# Side-chain replacements in a minibinder for an Asgard thioredoxin-like protein

A methionine on a surface loop is the landmark of this site. It belongs to the target, a thioredoxin-like fold domain-containing protein from the Asgard group, and a 68-residue minibinder is modelled around it. All structures and binding outcomes here are computed, not measured.

Target sequence: MSLEVDDNIKRQVKEIFQHMENKVIAKLFVDKDRCLTCAQTKELLELLAELAPENMIIIEEFNREDNPPEAEKYNIERYPTIILHGEKEHKVIFSGIPSGYEFGTIVEDILDISARKVTLKQENIEKIAKIDKPMKIQVFVTPTCPYCPAAVRMAHKLAMANPNITGEMIEATEFPELSQKFYVMGVPKTVIDEGTIQFEGAFPEDNFVEKVLEAYKKA

Starting binder: NFSENFRKAAELLKEIVLHYYENPGIEPSFIPIHNFLAKKYGGDDEDFKRRLLILVKKYERIYYKLKQ

In silico complex, binder last:
């Protein structure tokens, strides 16, 4: 089934993307055999690249069948996976299709990466900068969840602000075993460091950062 | 055994649905809820899973009707 995006939304995104200053790289990891949403995810990225100025969004596709070294380098565990980079590598990750309300999430992520700026309070940037060991923040979502983008954006902003932080959106229905492992019954659900800290709902910035720092101290 | 476990599953289902109804900033995910309850109370019993799914779908309809 082809991805369909409203023409009015396409015009809005095209206009917003005219402000892109620096290239954004989207690494797309797909599995031709066992991936329900890989084709639609590729179509979504191709649309975003088409709406952007020429050569401002670069798509790099990696197929599981080819055993690409990039899949090992980034420890790709599920398909589809999008990793967004600027000139500097970030651990801004989408596992599953960023459709529905998450379409806005990936657009905003692209803009932040292109601008090399993230909107966070300075005091929180300073607190997060002290995190000196790997931390994984996973946010479980569904495409129809209007509250989910705020939580995903928080995880992604923190990943942009600190190279030790991985921020991963997980489309919960595409990965039922992972969702069951963490008892995902409502979204958004945030799971830090394999369950060291877990919480439901889209927390405001200060509260989200407080949870991240709590997980860091327990590590 | 079956009826005791099903009653417990139904009671917990009601509590879960009420929790999300009372906390509107969270969207319940009814298929994961079914899978959790079926695993917790039903084990490998396929009839239990089927009957529980009917009840879960009923609560899903109630949940969205009440949100209108």
């Amino acid at each position: 089934m082809s991805l369909e995006v409203d023409d009015n939304i396409k015009r809005q995104v095209k206009e917003i993307f005219q402000h892109m200053e620096n290239k954004v790289i989207a690494k797309l990891f797909v599995d031709k055999d066992r991936c329900l949403t890989c084709a639609q995810t590729k179509e979504l990225l191709e649309l975003l690249a088409e709406l952007a100025p020429e050569n401002m969004i670069i798509i790099e596709e990696f197929n599981r069948e080819d055993n690409p070294p990039e899949a090992e380098k980034y420890n790709i565990e599920r398909y589809p996976t999008i990793i967004l980079h600027g000139e500097k590598e970030h651990k801004v990750i989408f596992s599953g299709i960023p459709s529905g309300y998450e379409f806005g999430t990936i657009v905003e992520d692209i803009l932040d990466i292109s601008a090399r700026k993230v909107t966070l309070k300075q005091e929180n940037i300073e607190k997060i900068a002290k995190i000196d060991k790997p931390m994984k923040i996973q946010v479980f979502v569904t495409p129809t969840c209007p509250y989910c983008p705020a939580a995903v954006r928080m995880a992604h902003k923190l990943a942009m602000a600190n190279p030790n932080i991985t921020g991963e959106m997980i489309e919960a229905t595409e990965f039922p075993e992972l969702s069951q492992k963490f008892y995902v019954m409502g979204v958004p659900k945030t799971v830090i460091d394999e369950g060291t800290i877990q919480f439901e709902g889209a927390f405001p910035e200060d509260n989200f950062v407080e949870k991240v720092l709590e997980a860091y101290k327990k590590a | 055994n079956f009826s005791e476990n099903f009653r417990k599953a139904a009671e917990l289902l009601k509590e879960i649905v009420l929790h999300y109804y009372e906390n509107p900033g969270i969207e319940p995910s009814f298929i994961p809820i079914h899978n959790f309850l079926a695993k917790k109370y039903g084990g490998d019993d396929e009839d239990f899973k089927r009957r529980l799914l009917i009840l879960v779908k009923k609560y899903e309809r109630i949940y969205y009707k009440l949100k209108q």

That methionine is target M185, and binder residues Y20, I33 and F36 gather around it. Y20 also hydrogen-bonds to target E200 and the backbone of G186. In the loop between the binder's first two helices, E27 and S29 pair backbone to backbone with target V187 and M185, respectively.

Step 1. Taken on its own, S29->F in the binder's loop appears binding-neutral in the prediction. Phenylalanine keeps the serine's backbone hydrogen bond to target M185 and adds packing against T142, A172, T173 and M185. The extra contact brings no evident benefit, so the starting design stays.

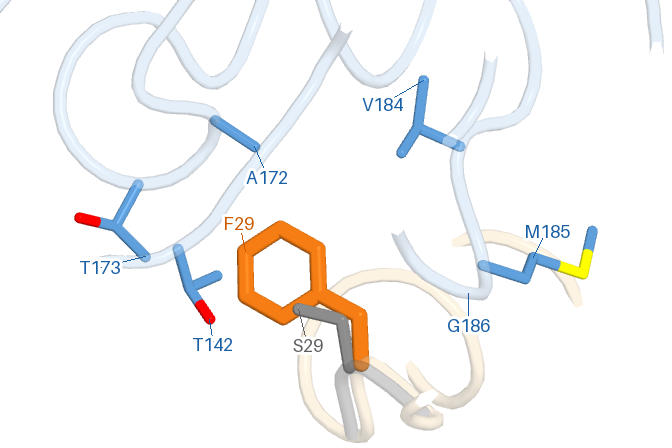
S29->F near target T142, A172, T173 and M185, with the old side chain gray, the new one orange and target residues blue. Dashes in these pictures mark polar contacts in a single prediction; the text goes by what most predictions agree on, which may be fewer bonds.

Step 2. The E27->D mutant looks like a predicted improvement. The shorter acid keeps the loop's backbone bond to target V187 but rests against Y147 instead of C145. In the binder's second helix, I31 now meets target T173, and P32 meets A172 and S179, suggesting that the binder settles differently. D27 is carried forward.

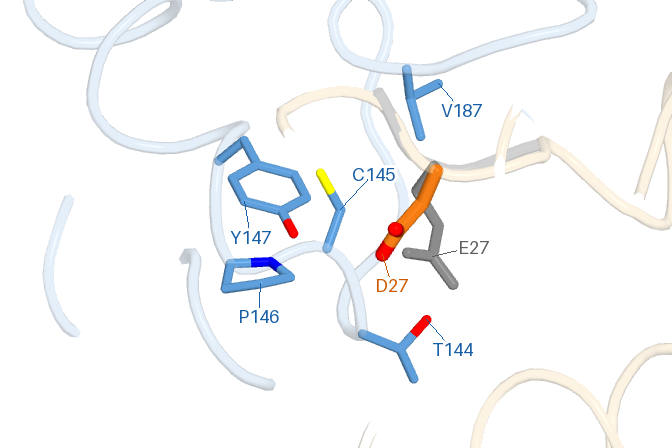
E27->D beside target C145, Y147 and V187.

Step 3. After L12->N, D27->E and I31->E, the binder is expected to hold the target more loosely than the best design so far. Position 12, in the first helix, has no steady target contact either way. E27 touches target C145 as well as Y147, and E31 still meets T173. However, binder P32 loses its packing, and Y64 loses a hydrogen bond to target T144. No single replacement can be blamed, and none is kept.

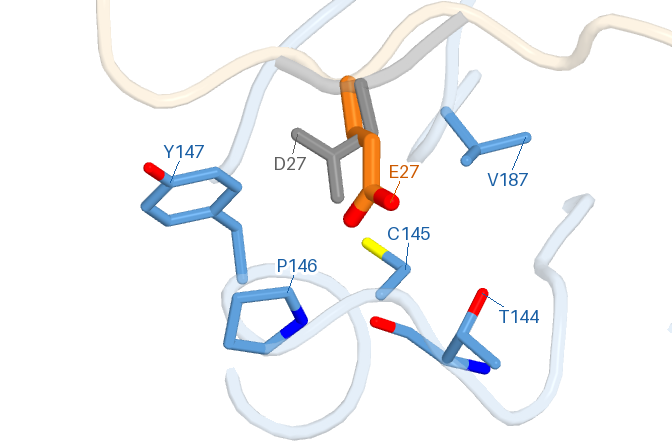
D27->E beside target C145, Y147 and V187.

Step 4. The I31->T variant loses a great deal of predicted affinity. Isoleucine lies against target T173, whereas the threonine variant cannot be placed reliably on the target. Both side chains branch near the backbone, so isoleucine's larger nonpolar surface may be what matters. I31 stays.

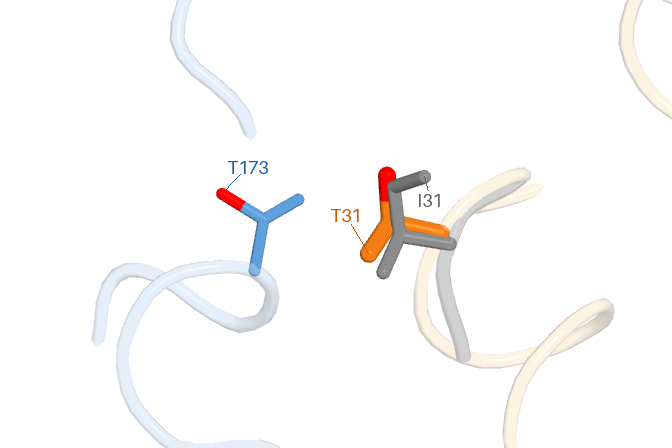
I31->T next to target T173.

Step 5. Judged against the best design so far, I26->N confers much weaker predicted binding. The loop isoleucine contacts target G186, V187, E200 and G201, and with asparagine no dependable complex emerges. Asparagine lacks isoleucine's branch next to the backbone, which may help shape the loop. The replacement is dropped.

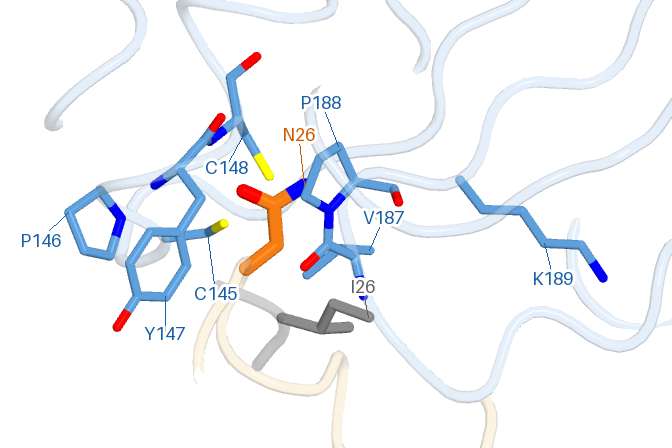
I26->N, overlaid on the earlier design's pose, with target Y147, V187 and P188.

Step 6. By itself, D27->M appears to strongly disfavor binding in the model. Aspartate touches target Y147 and bonds through its backbone to V187. The methionine variant's placement is too uncertain for contacts to explain the loss, and D27 remains.

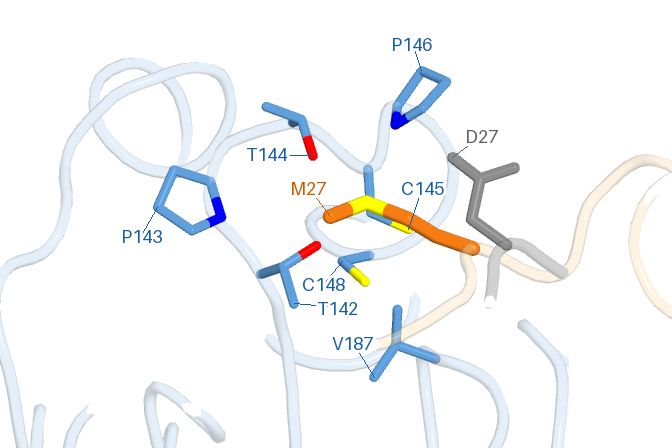
D27->M, overlaid on the earlier design's pose, with target T144, C145 and V187.

Step 7. The mutant combining D27->M, P32->L and D47->E honestly looks like a large predicted improvement. M27 trades target Y147 for T144 and C145, keeping the backbone bond to V187. L32 retains proline's contacts with target A172 and S179 and adds T173 and V184. Position 47, in the third helix, makes no steady contact before or after. Binder I16 also reaches target M185, while Y64 loses its bond to T144. Since D27->M fares badly alone, its companions evidently matter, plausibly because leucine fills more space against the target. All three are carried forward.

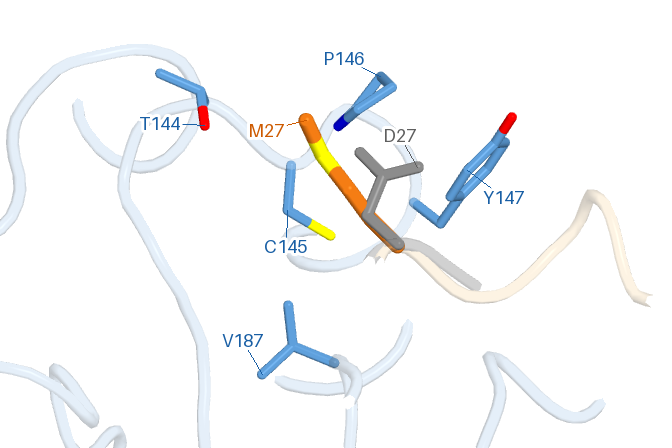
D27->M beside target T144, C145, Y147 and V187.

Step 8. After P28->V, the modelled binder holds on far more loosely than the best design so far. Either loop residue only grazes target M185 and G186, so contacts do not explain the drop. Proline's ring restricts the backbone and may keep its neighbors aligned for their hydrogen bonds. P28 stays.

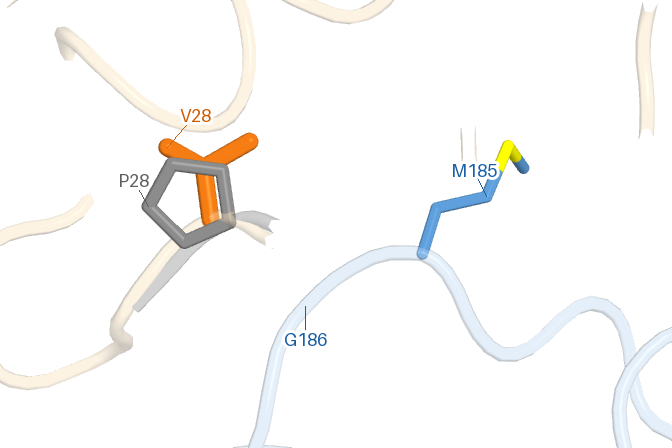
P28->V near target M185 and G186.

Step 9. The I26->T variant gains predicted affinity. Threonine keeps the contact with target E200 and gives up G186, while binder K39 gains a hydrogen bond to target Q180. Unlike asparagine, threonine shares isoleucine's branching, so it may preserve the loop's shape while offering acidic E200 a more polar neighbor. T26 is carried forward.

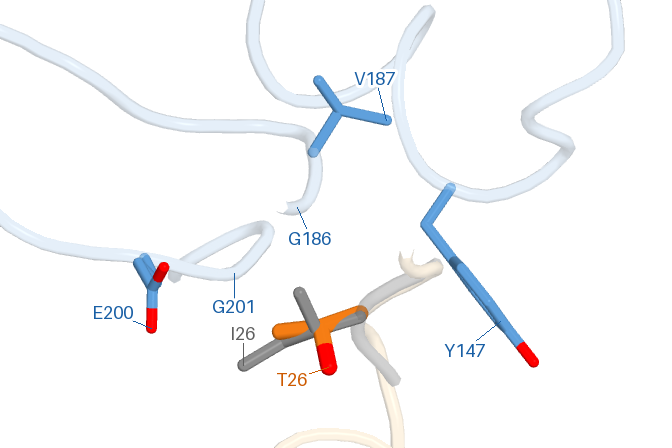
I26->T near target G186, E200 and G201.

Step 10. Compared with the best design so far, M27->E, H34->Y and N35->Q together confer about the same predicted binding. E27 keeps target C145 and the V187 backbone bond but leaves T144, and binder I31 slips off target T173. In the second helix, position 34 still has no steady contact, and 35 still only brushes target P176 and Q180. Methionine thus seems dispensable at 27 in this combination, but the set is not adopted.

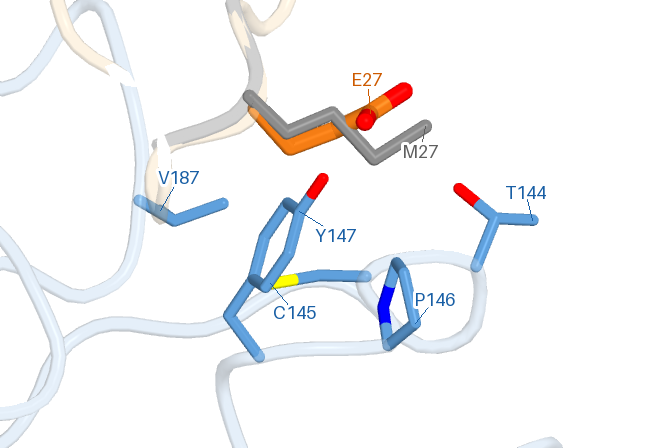
M27->E beside target T144, C145 and V187.

Step 11. Taken together, I31->E, N35->Q and K39->G are predicted to strongly disfavor binding. These second-helix replacements put a charge where isoleucine meets target T173 and remove the lysine that bonds to target Q180. Glycine may also loosen the helix. With no trustworthy bound structure, the causes cannot be separated, and all three are discarded.

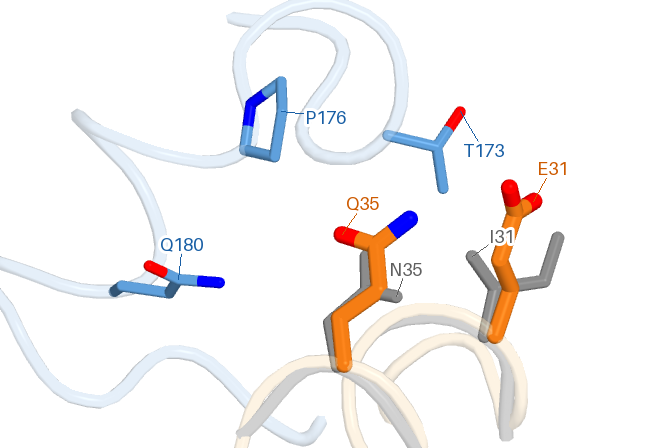
N35->Q and I31->E, overlaid on the earlier design's pose, with target T173, P176 and Q180.

Step 12. The mutant with Y20->L, G25->L and I33->F looks like a long stride backward in the prediction, and its position on the target is unclear. Leucine cannot make tyrosine's side-chain hydrogen bonds to target G186 and E200. Binder G25 skims target Y147, V187, P188, G201 and A202, where a leucine may not fit, and F33 adds bulk at a position facing M185. Any of these could contribute, and none is kept.

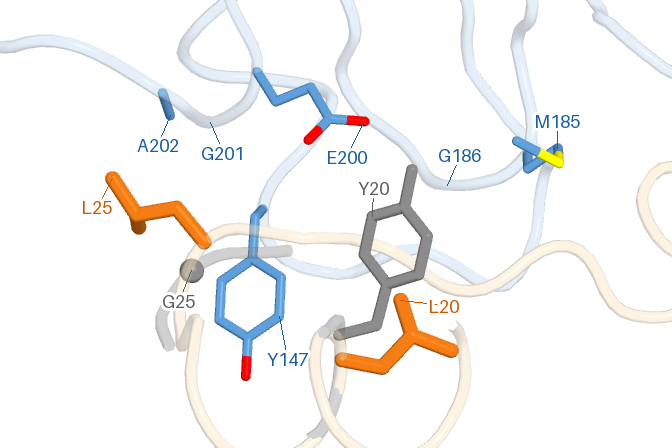
Y20->L and G25->L, overlaid on the earlier design's pose, with target Y147, M185, G186 and E200.

Step 13. With I33->F alone, the binder is expected to grip much more loosely than the best design so far. Both side chains touch target M185, but binder H19 loses its hydrogen bond to target E200. The larger, rigid ring may nudge the first helix out of position. I33 stays.

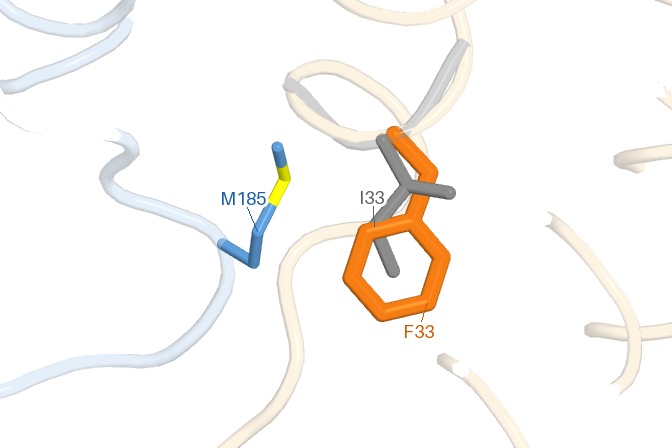
I33->F next to target M185.

Step 14. The M27->G variant suffers a large loss of computed affinity. The backbone bond to target V187 survives, but packing against T144 and C145 disappears. Binder T26 picks up contacts with target G186 and V187 and a hydrogen bond to the G201 backbone, while H19 loses its bond to E200. Lost packing and a floppier loop are both plausible causes. M27 stays.

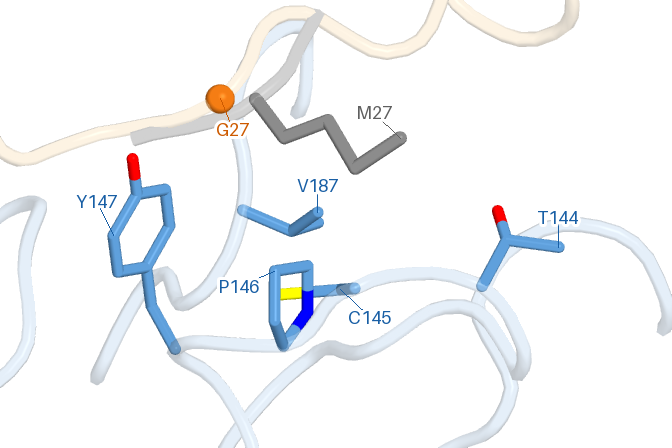
M27->G beside target T144, C145 and V187.

Step 15. Judged against the best design so far, P28->L confers greatly diminished predicted binding. Like proline, leucine hardly reaches target M185 and G186, yet the hydrogen bonds from binder H19 to target E200 and from binder Y20 to target G186 vanish. Together with the valine result, this suggests that proline organizes the loop. P28 is retained.

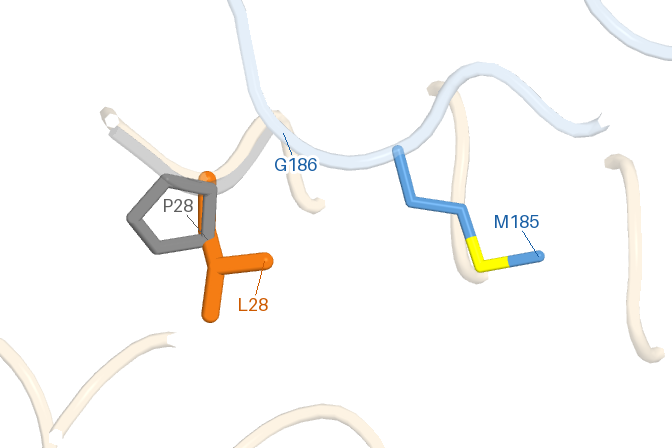
P28->L near target M185 and G186.

Step 16. On its own, K39->M in the second helix appears to disfavor binding in the model. Methionine has a similar reach but lacks lysine's amino group, and the hydrogen bond to target Q180 gives way to a glancing touch. That probably accounts for the loss, and K39 stays.

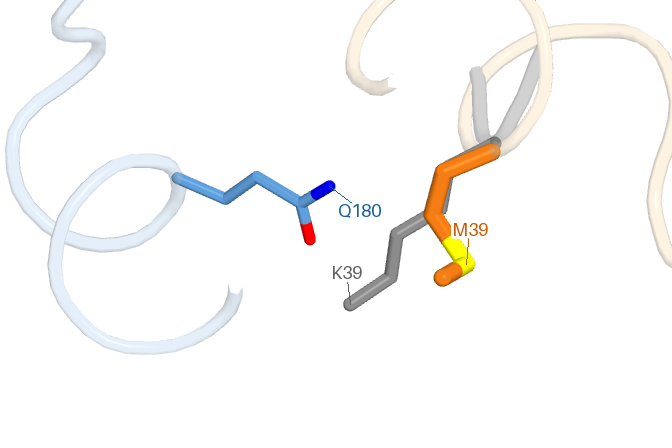
K39->M next to target Q180.

The best design overall is the one from step 9. It differs from the start by I26->T, E27->M, P32->L and D47->E, is predicted to bind far better, and has a confidently modelled interface.

Final binder: NFSENFRKAAELLKEIVLHYYENPGTMPSFILIHNFLAKKYGGDDEEFKRRLLILVKKYERIYYKLKQ

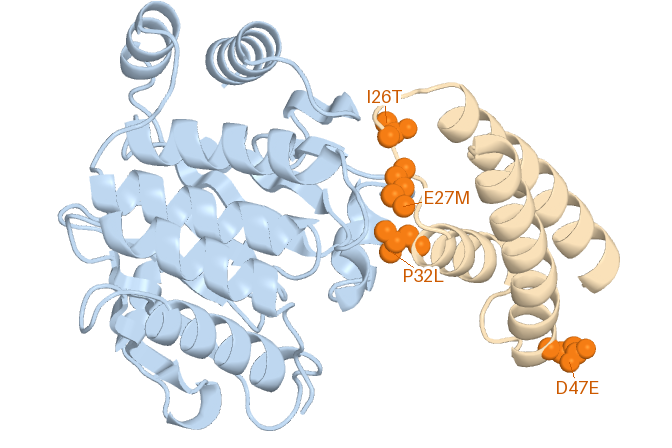
The whole final complex, with the target pale blue, the binder pale orange and side chains that differ from the start as orange spheres.

The predictions favor a binder that surrounds target M185 with nonpolar surface, here from I16, Y20, I33 and F36, and pairs its loop backbone at 27 and 29 with target V187 and M185. That loop does best with a small branched threonine at 26 and proline at 28. Position 27 depends on context: aspartate beats glutamate and methionine in the starting background, while methionine works alongside L32 and E47. The second helix favors aliphatic I31 and probably L32 against the target patch around T173. Hydrogen bonds complete the interface, from binder H19 and Y20 to target E200 and from binder K39 to target Q180.

The predictions argue against asparagine at 26, glycine at 27, valine or leucine at 28, a polar residue at 31, phenylalanine at 33 and methionine at 39. They also suggest that contact alone is a poor guide on this target: extra packing at 29 earns nothing, while the proline that scarcely touches the target is costly to replace.